The target was a ParE-like toxin domain-containing protein from a bacterial type II toxin-antitoxin system.

Target sequence: MKTSFKRPFAQYVKKATKPLRLAIEDEVEMICETPEIGELKAGDLADVRVYKFRFNQQEYLIAYRSPTRNTPVEFMIIDFYQIGTHENFYDKLKQYLRHDKNPREI

Starting antibody Fv, with heavy chain (HC) and light chain (LC) each numbered sequentially: VH: EVQLVQSGAEVKKPGSSVKVSCKASGGSFKNYAVSWVRQAPGQGLEWMGVIIFISGTTNYAQKFQGRVTITADESTSTAYMELSSLRSEDTAVYYCARRRFNTSKDLSWGQGTLVTVSS VL: NFMLTQPHSVSESPGKTVTISCTRSSGDIDISSVQWYQQRPGSAPTTVIYEWRKRPSGVPDRFSGSIDSSSNSASLTISGLKTEDEADYYCQSNDDITDAMVFGGGTKLTVL

Here is the predicted structure of the unmutated complex.
């Protein structure tokens, strides 16, 4: 399983404290082990999943796209789009995806 | 497939309390959320509250805040719902429903527990 | 807090198709998945659709789910109606923040 970290995700992790960054890494590993663990989204967020975890009594959301079951194992990539708290999370995510600087695979 | 088995029917007097149990047979509540949902005769489904096992977080519908307590016992794989200050309008079938705490996948329902509140 | 609105009842003849709507009052239908439950008299609810359109194992493919983001609604469609499909049907979605289950008011399906 290969991973791809998009700019909003990577920038958030870069600014995170070391304890939060380590927690994020553990949750990314959980997603890689069980890509369907996050809740599936639809519409403008089609094929995106959002996984929630808590760290120091704050809930965090990770937006990612899991491989389709038609994807050969050697080409399976999990794309990590965004991490943050609930505030404006979906509006920011929709805005990022609409820019389509890297066309989504459908 | 996990089976949720609930405690048996109860008849209660107004002003008393009832505690309904929900046991996961062949599974557990770890990594799950358990909701309690009731249905009065001839009525729809009404959510009462949820417990997220891994965090211990509970949340109750405003209608039941102060009267409902939802707990879980990991050692027995059992969730409980206690409703106090019973009234006749609390007569209903009480269901537990278990789902993974991050998704609606694997949702399963208990068989229901009839609670009758009468004088 | 949001509400899910369903028609009170629908009816249709065996072999025909019925669609039951579920309209969400606020927040995007796309963010929190929609489930559909079937409940026969005297029985617990059972899941016929989850995640807007997916069928659990054992549910016939004549049951299908869909969404319409423009009307902020989801639908359950039952084709090839059988008399055994006569039941109450509930849509349900979770509040994204509180994990509260929110149910529609239920739809009584009569197969005439």
């Amino acid at each position: 399983m290969k991973t791809s970290f998009k700019r909003p995700f990577a920038q958030y992790v870069k600014k995170a404290t070391k304890p939060l960054r380590l927690a994020i890494e553990d949750e990314v590993e959980m997603i890689c082990e069980t890509p369907e663990i996050g809740e599936l989204k639809a519409g403008d967020l089609a094929d995106v999943r959002v996984y929630k975890f808590r760290f120091n009594q704050q809930e965090y959301l990770i937006a990612y796209r899991s491989p389709t079951r038609n994807t050969p194992v050697e080409f399976m990539i999990i794309d990590f789009y965004q991490i943050g708290t609930h505030e404006n999370f979906y509006d920011k995510l929709k805005q990022y995806l609409r820019h389509d600087k890297n066309p989504r695979e459908i | 497939e996990v089976q949720l088995v609930q405690s048996g029917a109860e008849v209660k007097k107004p002003g008393s309390s009832v505690k309904v149990s929900c046991k996961a047979s062949g599974g557990s509540f770890k990594n799950y959320a358990v909701s309690w949902v009731r249905q009065a005769p001839g009525q729809g489904l009404e959510w009462m509250g949820v417990i997220i096992f891994i965090s211990g977080t509970t949340n109750y519908a405003q209608k039941f805040q102060g009267r409902v307590t939802i707990t879980a016992d990991e050692s027995t794989s059992t969730a409980y719902m206690e409703l106090s200050s019973l009234r006749s309008e609390d007569t209903a079938v009480y269901y537990c429903a278990r789902r993974r705490f991050n998704t609606s996948k694997d949702l399963s329902w208990g068989q229901g527990t009839l609670v009758t509140v009468s004088s | 807090n949001f509400m899910l609105t369903q028609p009170h009842s629908v009816s249709e003849s065996p072999g025909k198709t019925v669609t039951i709507s579920c309209t969400r009052s606020s927040g995007d239908i796309d963010i929190s998945s929609v489930q559909w439950y079937q409940q026969r008299p005297g029985s617990a609810p059972t899941t016929v659709i989850y995640e807007w359109r997916k069928r659990p194992s054992g549910v016939p493919d004549r049951f299908s789910g869909s969404i319409d983001s423009s009307s902020n609604s989801a639908s359950l469609t039952i084709s090839g109606l059988k008399t055994e499909d006569e039941a109450d049907y509930y849509c349900q979605s979770n509040d994204d923040i509180t994990d509260a289950m929110v149910f529609g008011g239920g739809t009584k399906l009569t197969v005439l």

All structures and effects on binding described here were computed, not measured.

The first mutant, LC E51H in CDR-L2, was a far poorer predicted binder. LC Glu51 had only grazed target Leu40, and the histidine version could not be placed reliably on the target. Losing the negative charge may have mattered, but that faint contact did not explain the drop.

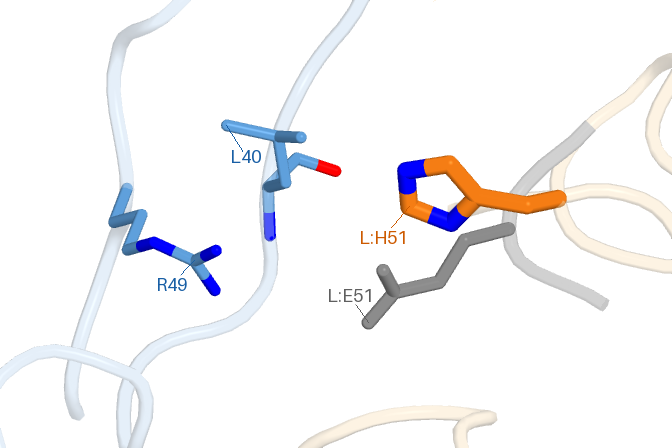
LC E51H near target Leu40 and Arg49, with the old side chain gray, the new one orange and target residues blue. In every panel, a dashed line is a polar contact in that particular model; the description keeps to bonds found in a majority of the models.

Pairing LC E51S with LC I97V in CDR-L3 lowered computed binding. LC Ser51 gained a hydrogen bond to target Glu39, and LC Val97 rested against target His86 as isoleucine had. The contacts revealed no clear cause, and the starting design remained the current lead.

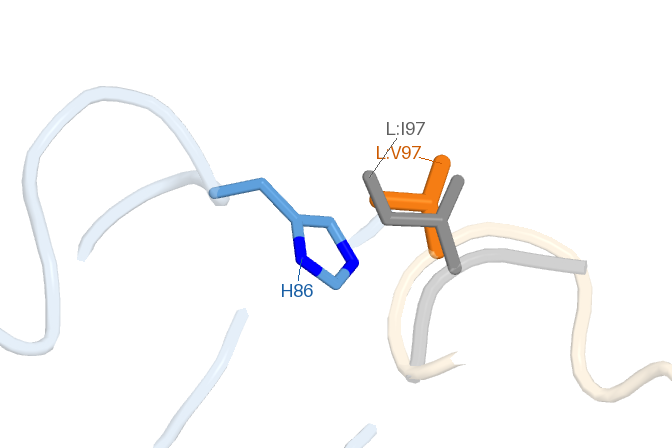
LC I97V beside target His86.

HC N102V, in CDR-H3, was expected to hurt badly. The asparagine had brushed target Ile37, Gly38, Glu39 and Tyr51, whereas valine settled against Ile37. A hydrophobic contact was apparently no substitute for a small polar side chain here.

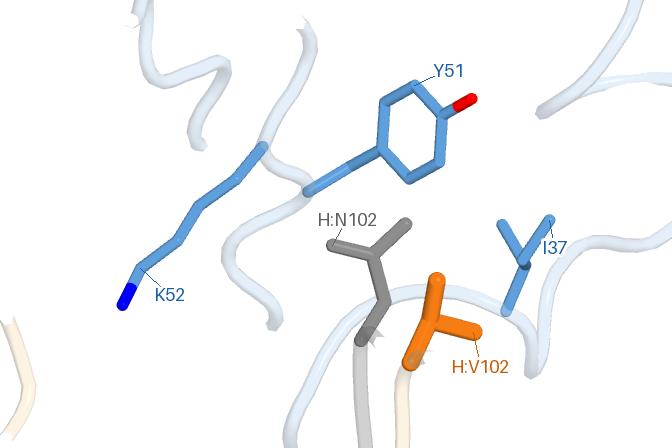
HC N102V with target Ile37, Tyr51 and Lys52.

With LC I31L in CDR-L1 and LC E51A, computed binding fell steeply. LC Ile31 had lain against target Tyr90 and made a backbone hydrogen bond to target Lys41. The mutant gave no trustworthy complex, so blame could not be divided, though it again lacked LC Glu51.

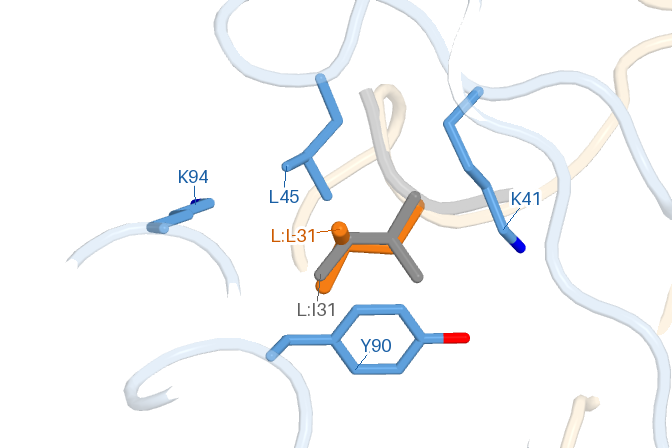
LC I31L among target Lys41, Leu45, Tyr90 and Lys94.

The combination of HC N102R, LC I31N and LC D96E was predicted to be very harmful. In CDR-L3, LC Asp96 had formed a salt bridge with target Lys52 and a hydrogen bond with target Tyr90. Glutamate keeps the charge but reaches farther, which might have strained that arrangement. With three replacements and no dependable structure, the cause stayed open.

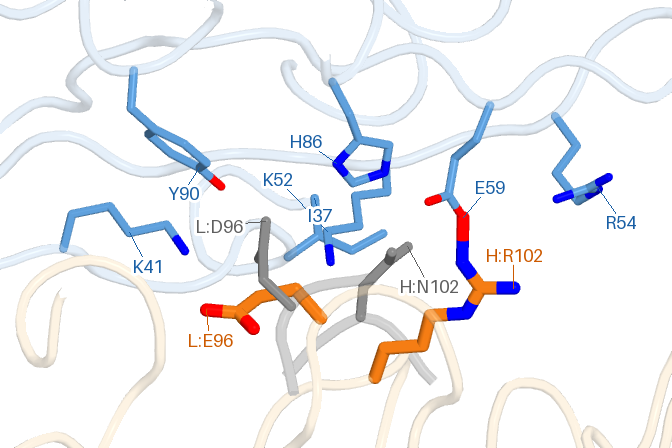
LC D96E and HC N102R, with target residues including Ile37, Lys52 and Tyr90.

Together, LC D30E in CDR-L1 and LC W52Y in CDR-L2 left computed binding about the same. LC Glu30 kept the backbone hydrogen bond to target Ala42 and added a salt bridge to target Lys94. It also bonded to the backbone of target Asp44, close to that residue's negative charge. LC Tyr52 retained tryptophan's packing against target Lys41 and Ala42 but not Leu40, while LC Glu51 paired with target Arg49. Gains and losses may have cancelled, and neither replacement was kept.

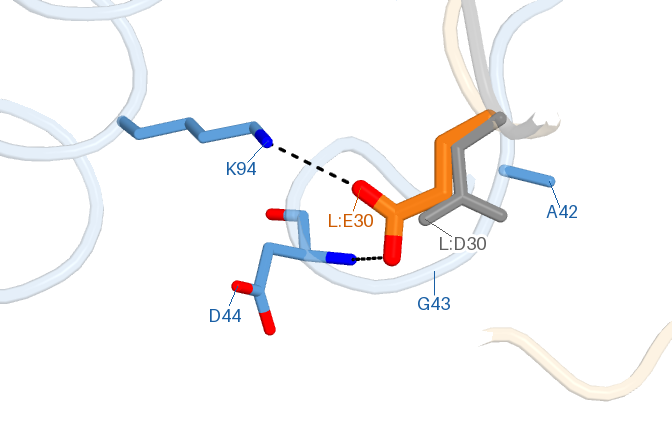
LC D30E with target Ala42, Gly43, Asp44 and Lys94.

The mutant carrying HC F101Y, HC T103N and LC D30G was a better predicted binder and became the current lead. In CDR-H3, neither HC Phe101 nor HC Thr103 had held a lasting contact. Now HC Tyr101 leaned on target Lys52 and hydrogen-bonded to target Glu59, a bond that phenylalanine's side chain cannot make. HC Asn103 bonded to the backbone of target Ile37 and touched target Glu39.

LC Gly30 gave up aspartate's packing but kept the bond to target Ala42, which needed no side chain. Elsewhere, HC Asn102 gained a backbone bond with target Glu39, and LC Asp99 a salt bridge with target Lys52. A more engaged CDR-H3 was a plausible explanation, although no single replacement could be credited.

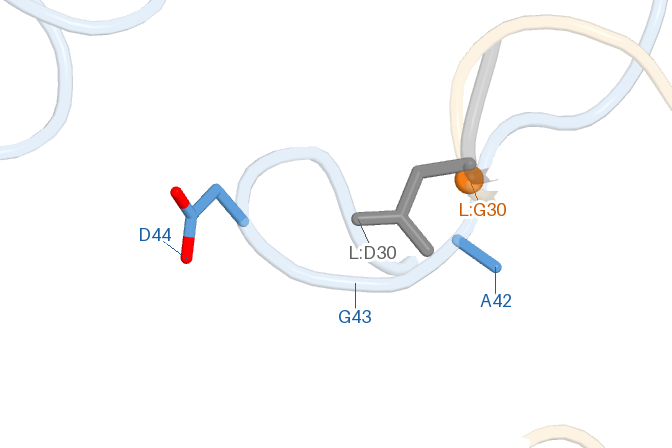
LC D30G beside target Ala42, Gly43 and Asp44.

Computed binding went down with HC Y101Q, N102Y and N103R. HC Gln101 lost tyrosine's contacts, and HC Arg103 merely skimmed target Glu36 and Ile37. HC Tyr102 still touched target Lys52 but lacked asparagine's bonds to the target backbone at Glu39 and Lys52. The bulkier residues at 102 and 103 may have kept the loop from fitting closely.

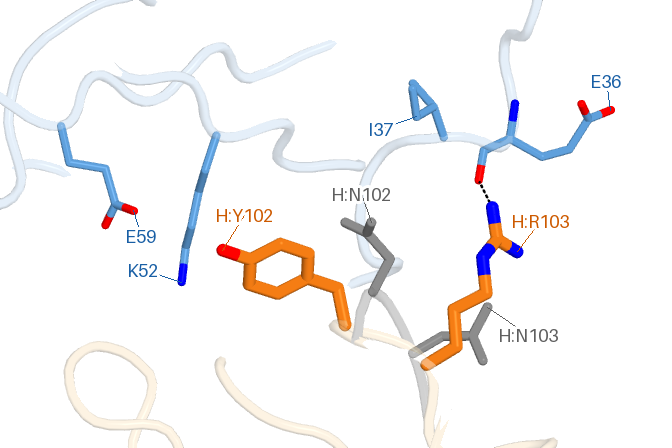
HC N102Y and N103R near target Glu36, Ile37, Lys52 and Glu59, with the old binder overlaid on the new pose.

LC S32N, in CDR-L1, was predicted to be helpful and joined the current lead. Serine and asparagine both made only glancing contact with target Glu39, so the contacts did not account for the gain.

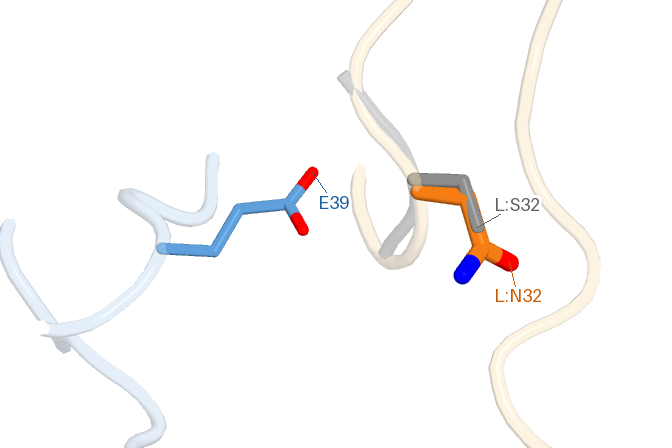
LC S32N next to target Glu39.

Next door, LC I31V was predicted to be harmless, though it was not adopted. Valine preserved both the backbone bond to target Lys41 and the packing against target Tyr90, suggesting that isoleucine's extra carbon was dispensable.

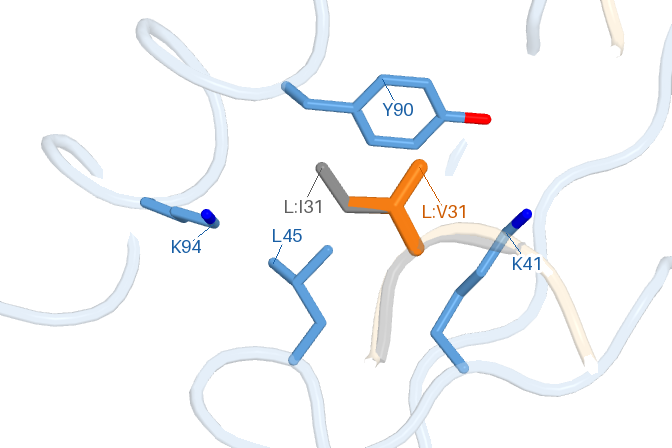
LC I31V with target Lys41, Leu45, Tyr90 and Lys94.

Combining HC I54V in CDR-H2 with HC Y101E and N103S gave a poorer predicted binder. HC position 54 had no stable contact before or after. HC Glu101 lost the hold on target Lys52 and Glu59, perhaps repelled by the latter, and the shorter HC Ser103 no longer bonded to target Ile37. Even the unchanged HC Asn102 lost its bonds to the target backbone, hinting that these loop residues worked as a unit.

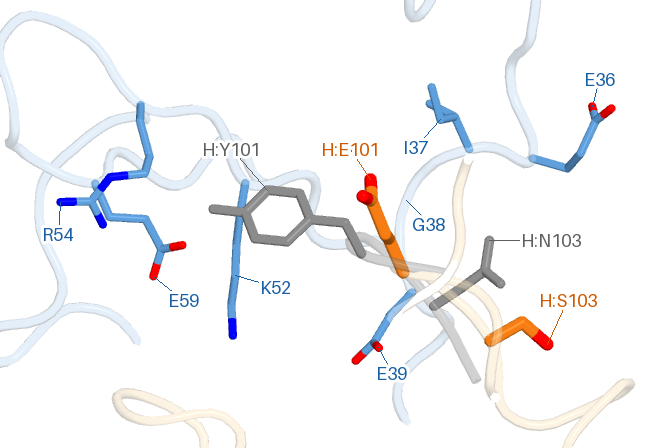
HC N103S and Y101E, with target residues including Ile37, Glu39, Lys52 and Glu59.

LC I31E made little difference to computed binding and was not carried forward. Glutamate maintained the contacts with target Lys41 and Tyr90 and added packing and a salt bridge with target Lys94. The new ion pair may only have repaid the cost of drawing charged groups out of water.

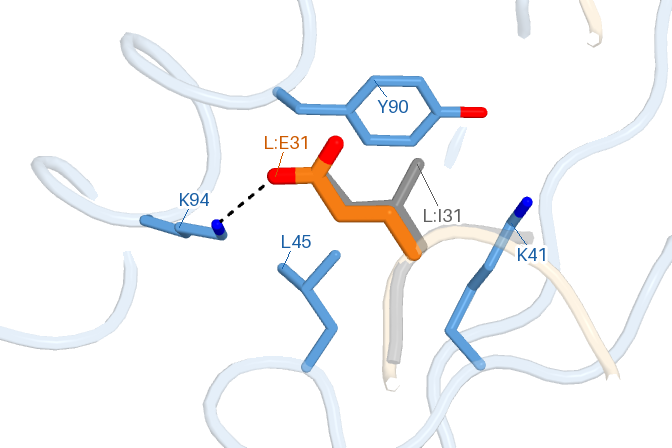
LC I31E among target Lys41, Leu45, Tyr90 and Lys94.

The replacement LC W52K was expected to hurt severely. Tryptophan had covered target Leu40, Lys41 and Ala42, and with lysine no convincing complex emerged. This patch probably suited a broad aromatic ring better than a flexible chain bringing positive charge near target Lys41.

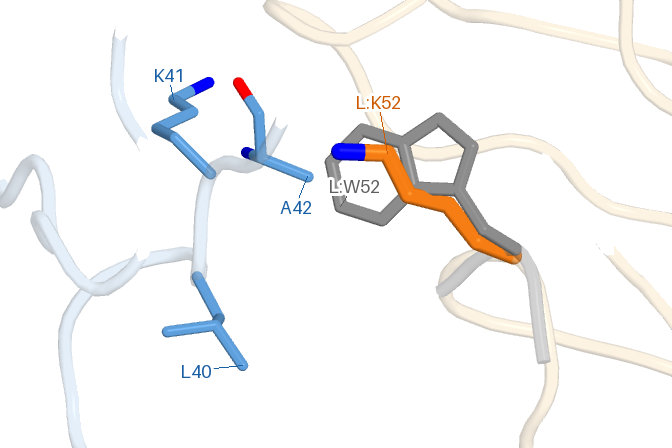
LC W52K beside target Leu40, Lys41 and Ala42.

When LC W52Y was paired with LC D99N in CDR-L3, computed binding went up, and both entered the current lead. LC Tyr52 kept a ring against target Lys41 and Ala42, while LC Glu51 took up packing against target Leu40. LC Asn99 gave up the salt bridge to target Lys52 but also removed a negative charge near target Glu59. Around target Glu39, LC Asn32 gained a hydrogen bond and LC Ser33 gained packing as HC Asn103 lost it. Charge relief or this local resettling could have helped, but the replacements were not tested separately.

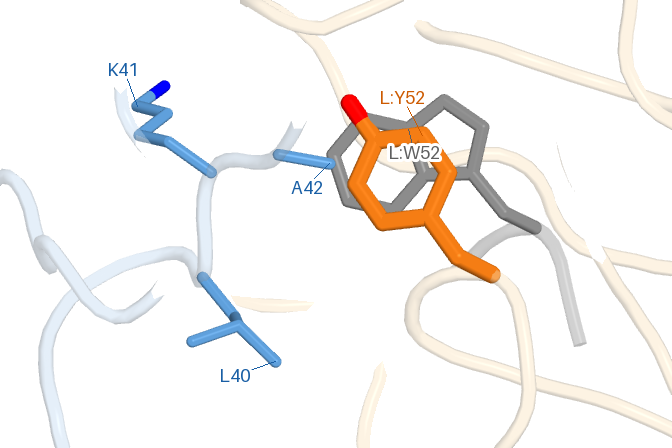
LC W52Y with target Leu40, Lys41 and Ala42.

HC N102I together with the reversal LC Y52W was predicted to be harmful. The tryptophan regained contact with target Leu40. HC Ile102 lay against target Ile37 and Tyr51 but lost the bonds to the target backbone, and the bond from HC Tyr101 to target Glu59 also disappeared. This echoed the earlier valine mutant, though the reversal may have contributed.

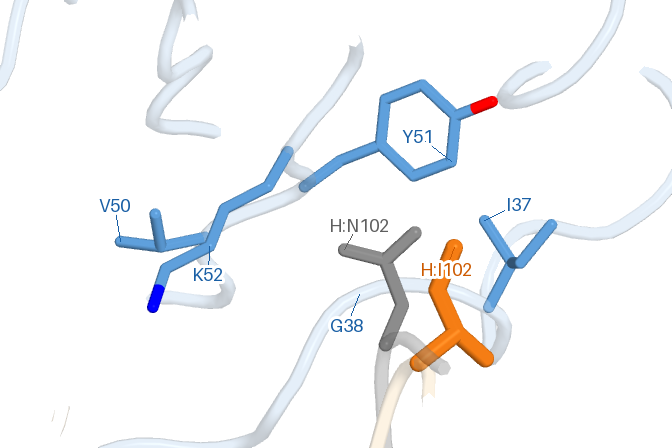
HC N102I near target Ile37, Gly38, Val50, Tyr51 and Lys52.

Computed binding held steady with HC R100L in CDR-H3, and the current lead stayed in place. Neither arginine nor leucine engaged the target consistently, which probably explained why such different side chains were tolerated.

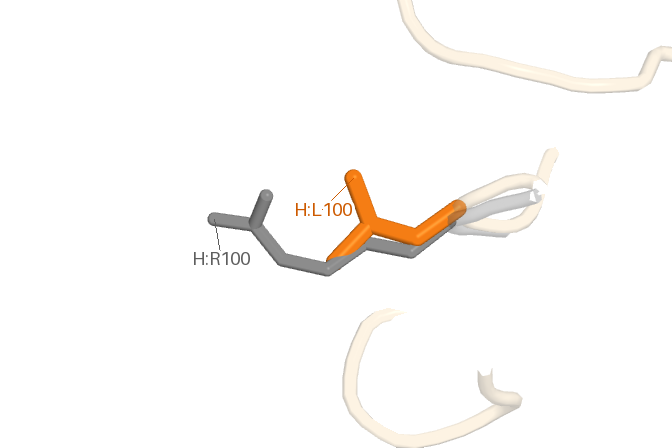
HC R100L, with no target residue near enough to draw.

HC Y101R was expected neither to help nor to hurt, and was not kept. Tyrosine's hydrogen bond to target Glu59 gave way to one from arginine to the backbone of target Lys52, apparently an even trade.

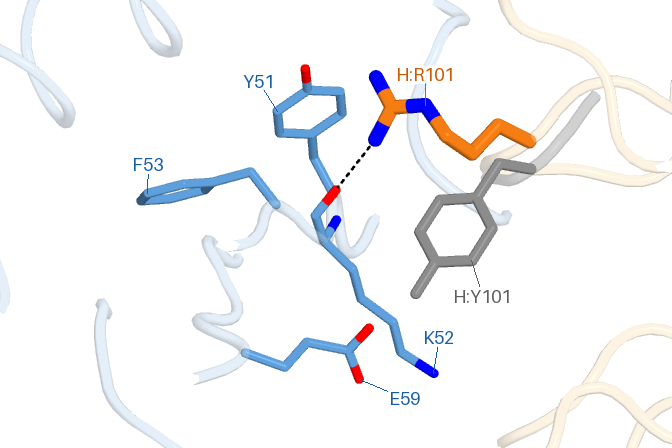
HC Y101R with target Tyr51, Lys52, Phe53 and Glu59.

The best design overall carried HC F101Y and T103N with LC D30G, S32N, W52Y and D99N. It was a far better predicted binder than the start, with a confidently modelled interface.

Final sequence: VH: EVQLVQSGAEVKKPGSSVKVSCKASGGSFKNYAVSWVRQAPGQGLEWMGVIIFISGTTNYAQKFQGRVTITADESTSTAYMELSSLRSEDTAVYYCARRRYNNSKDLSWGQGTLVTVSS VL: NFMLTQPHSVSESPGKTVTISCTRSSGDIGINSVQWYQQRPGSAPTTVIYEYRKRPSGVPDRFSGSIDSSSNSASLTISGLKTEDEADYYCQSNDDITNAMVFGGGTKLTVL

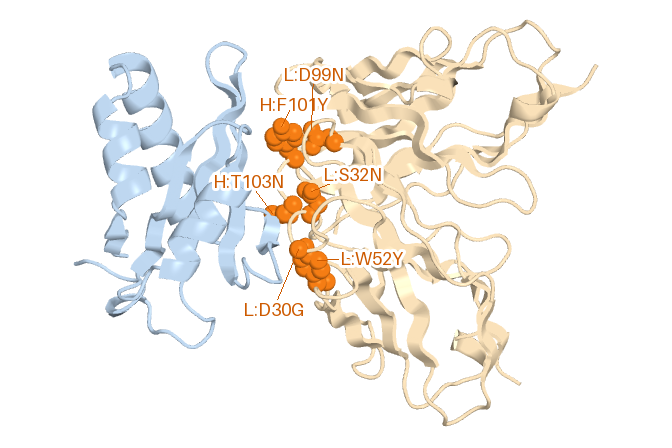
The whole final complex, with the target pale blue, the binder pale orange and side chains that differ from the start as orange spheres.

Against this target, the predictions favored a CDR-H3 that hydrogen-bonded to the target backbone, with HC Asn102 at Glu39 and Lys52 and HC Asn103 at Glu36 and Ile37. HC position 101 suited a far-reaching hydrogen-bond donor, either tyrosine or arginine.

On the light chain, they favored an aromatic ring at 52 over target Lys41 and Ala42, asparagine at 32 beside target Glu39, and glutamate at 51 near target Arg49. LC position 31 accepted isoleucine, valine or glutamate against target Tyr90, and glycine sufficed at LC position 30. The best design also retained the salt bridges from LC Asp96 to target Lys52 and from LC Asp28 to target Lys94, though neither residue was tested alone.

The predictions argued most directly against valine at HC 102, histidine at LC 51 and lysine at LC 52. Combined mutants also cautioned against other departures from HC Asn102, HC Asn103 and LC Glu51. Extra salt bridges to target Lys94 brought no clear computed gain, whereas every mutant that lost the CDR-H3 bonds to the target backbone was a poorer predicted binder.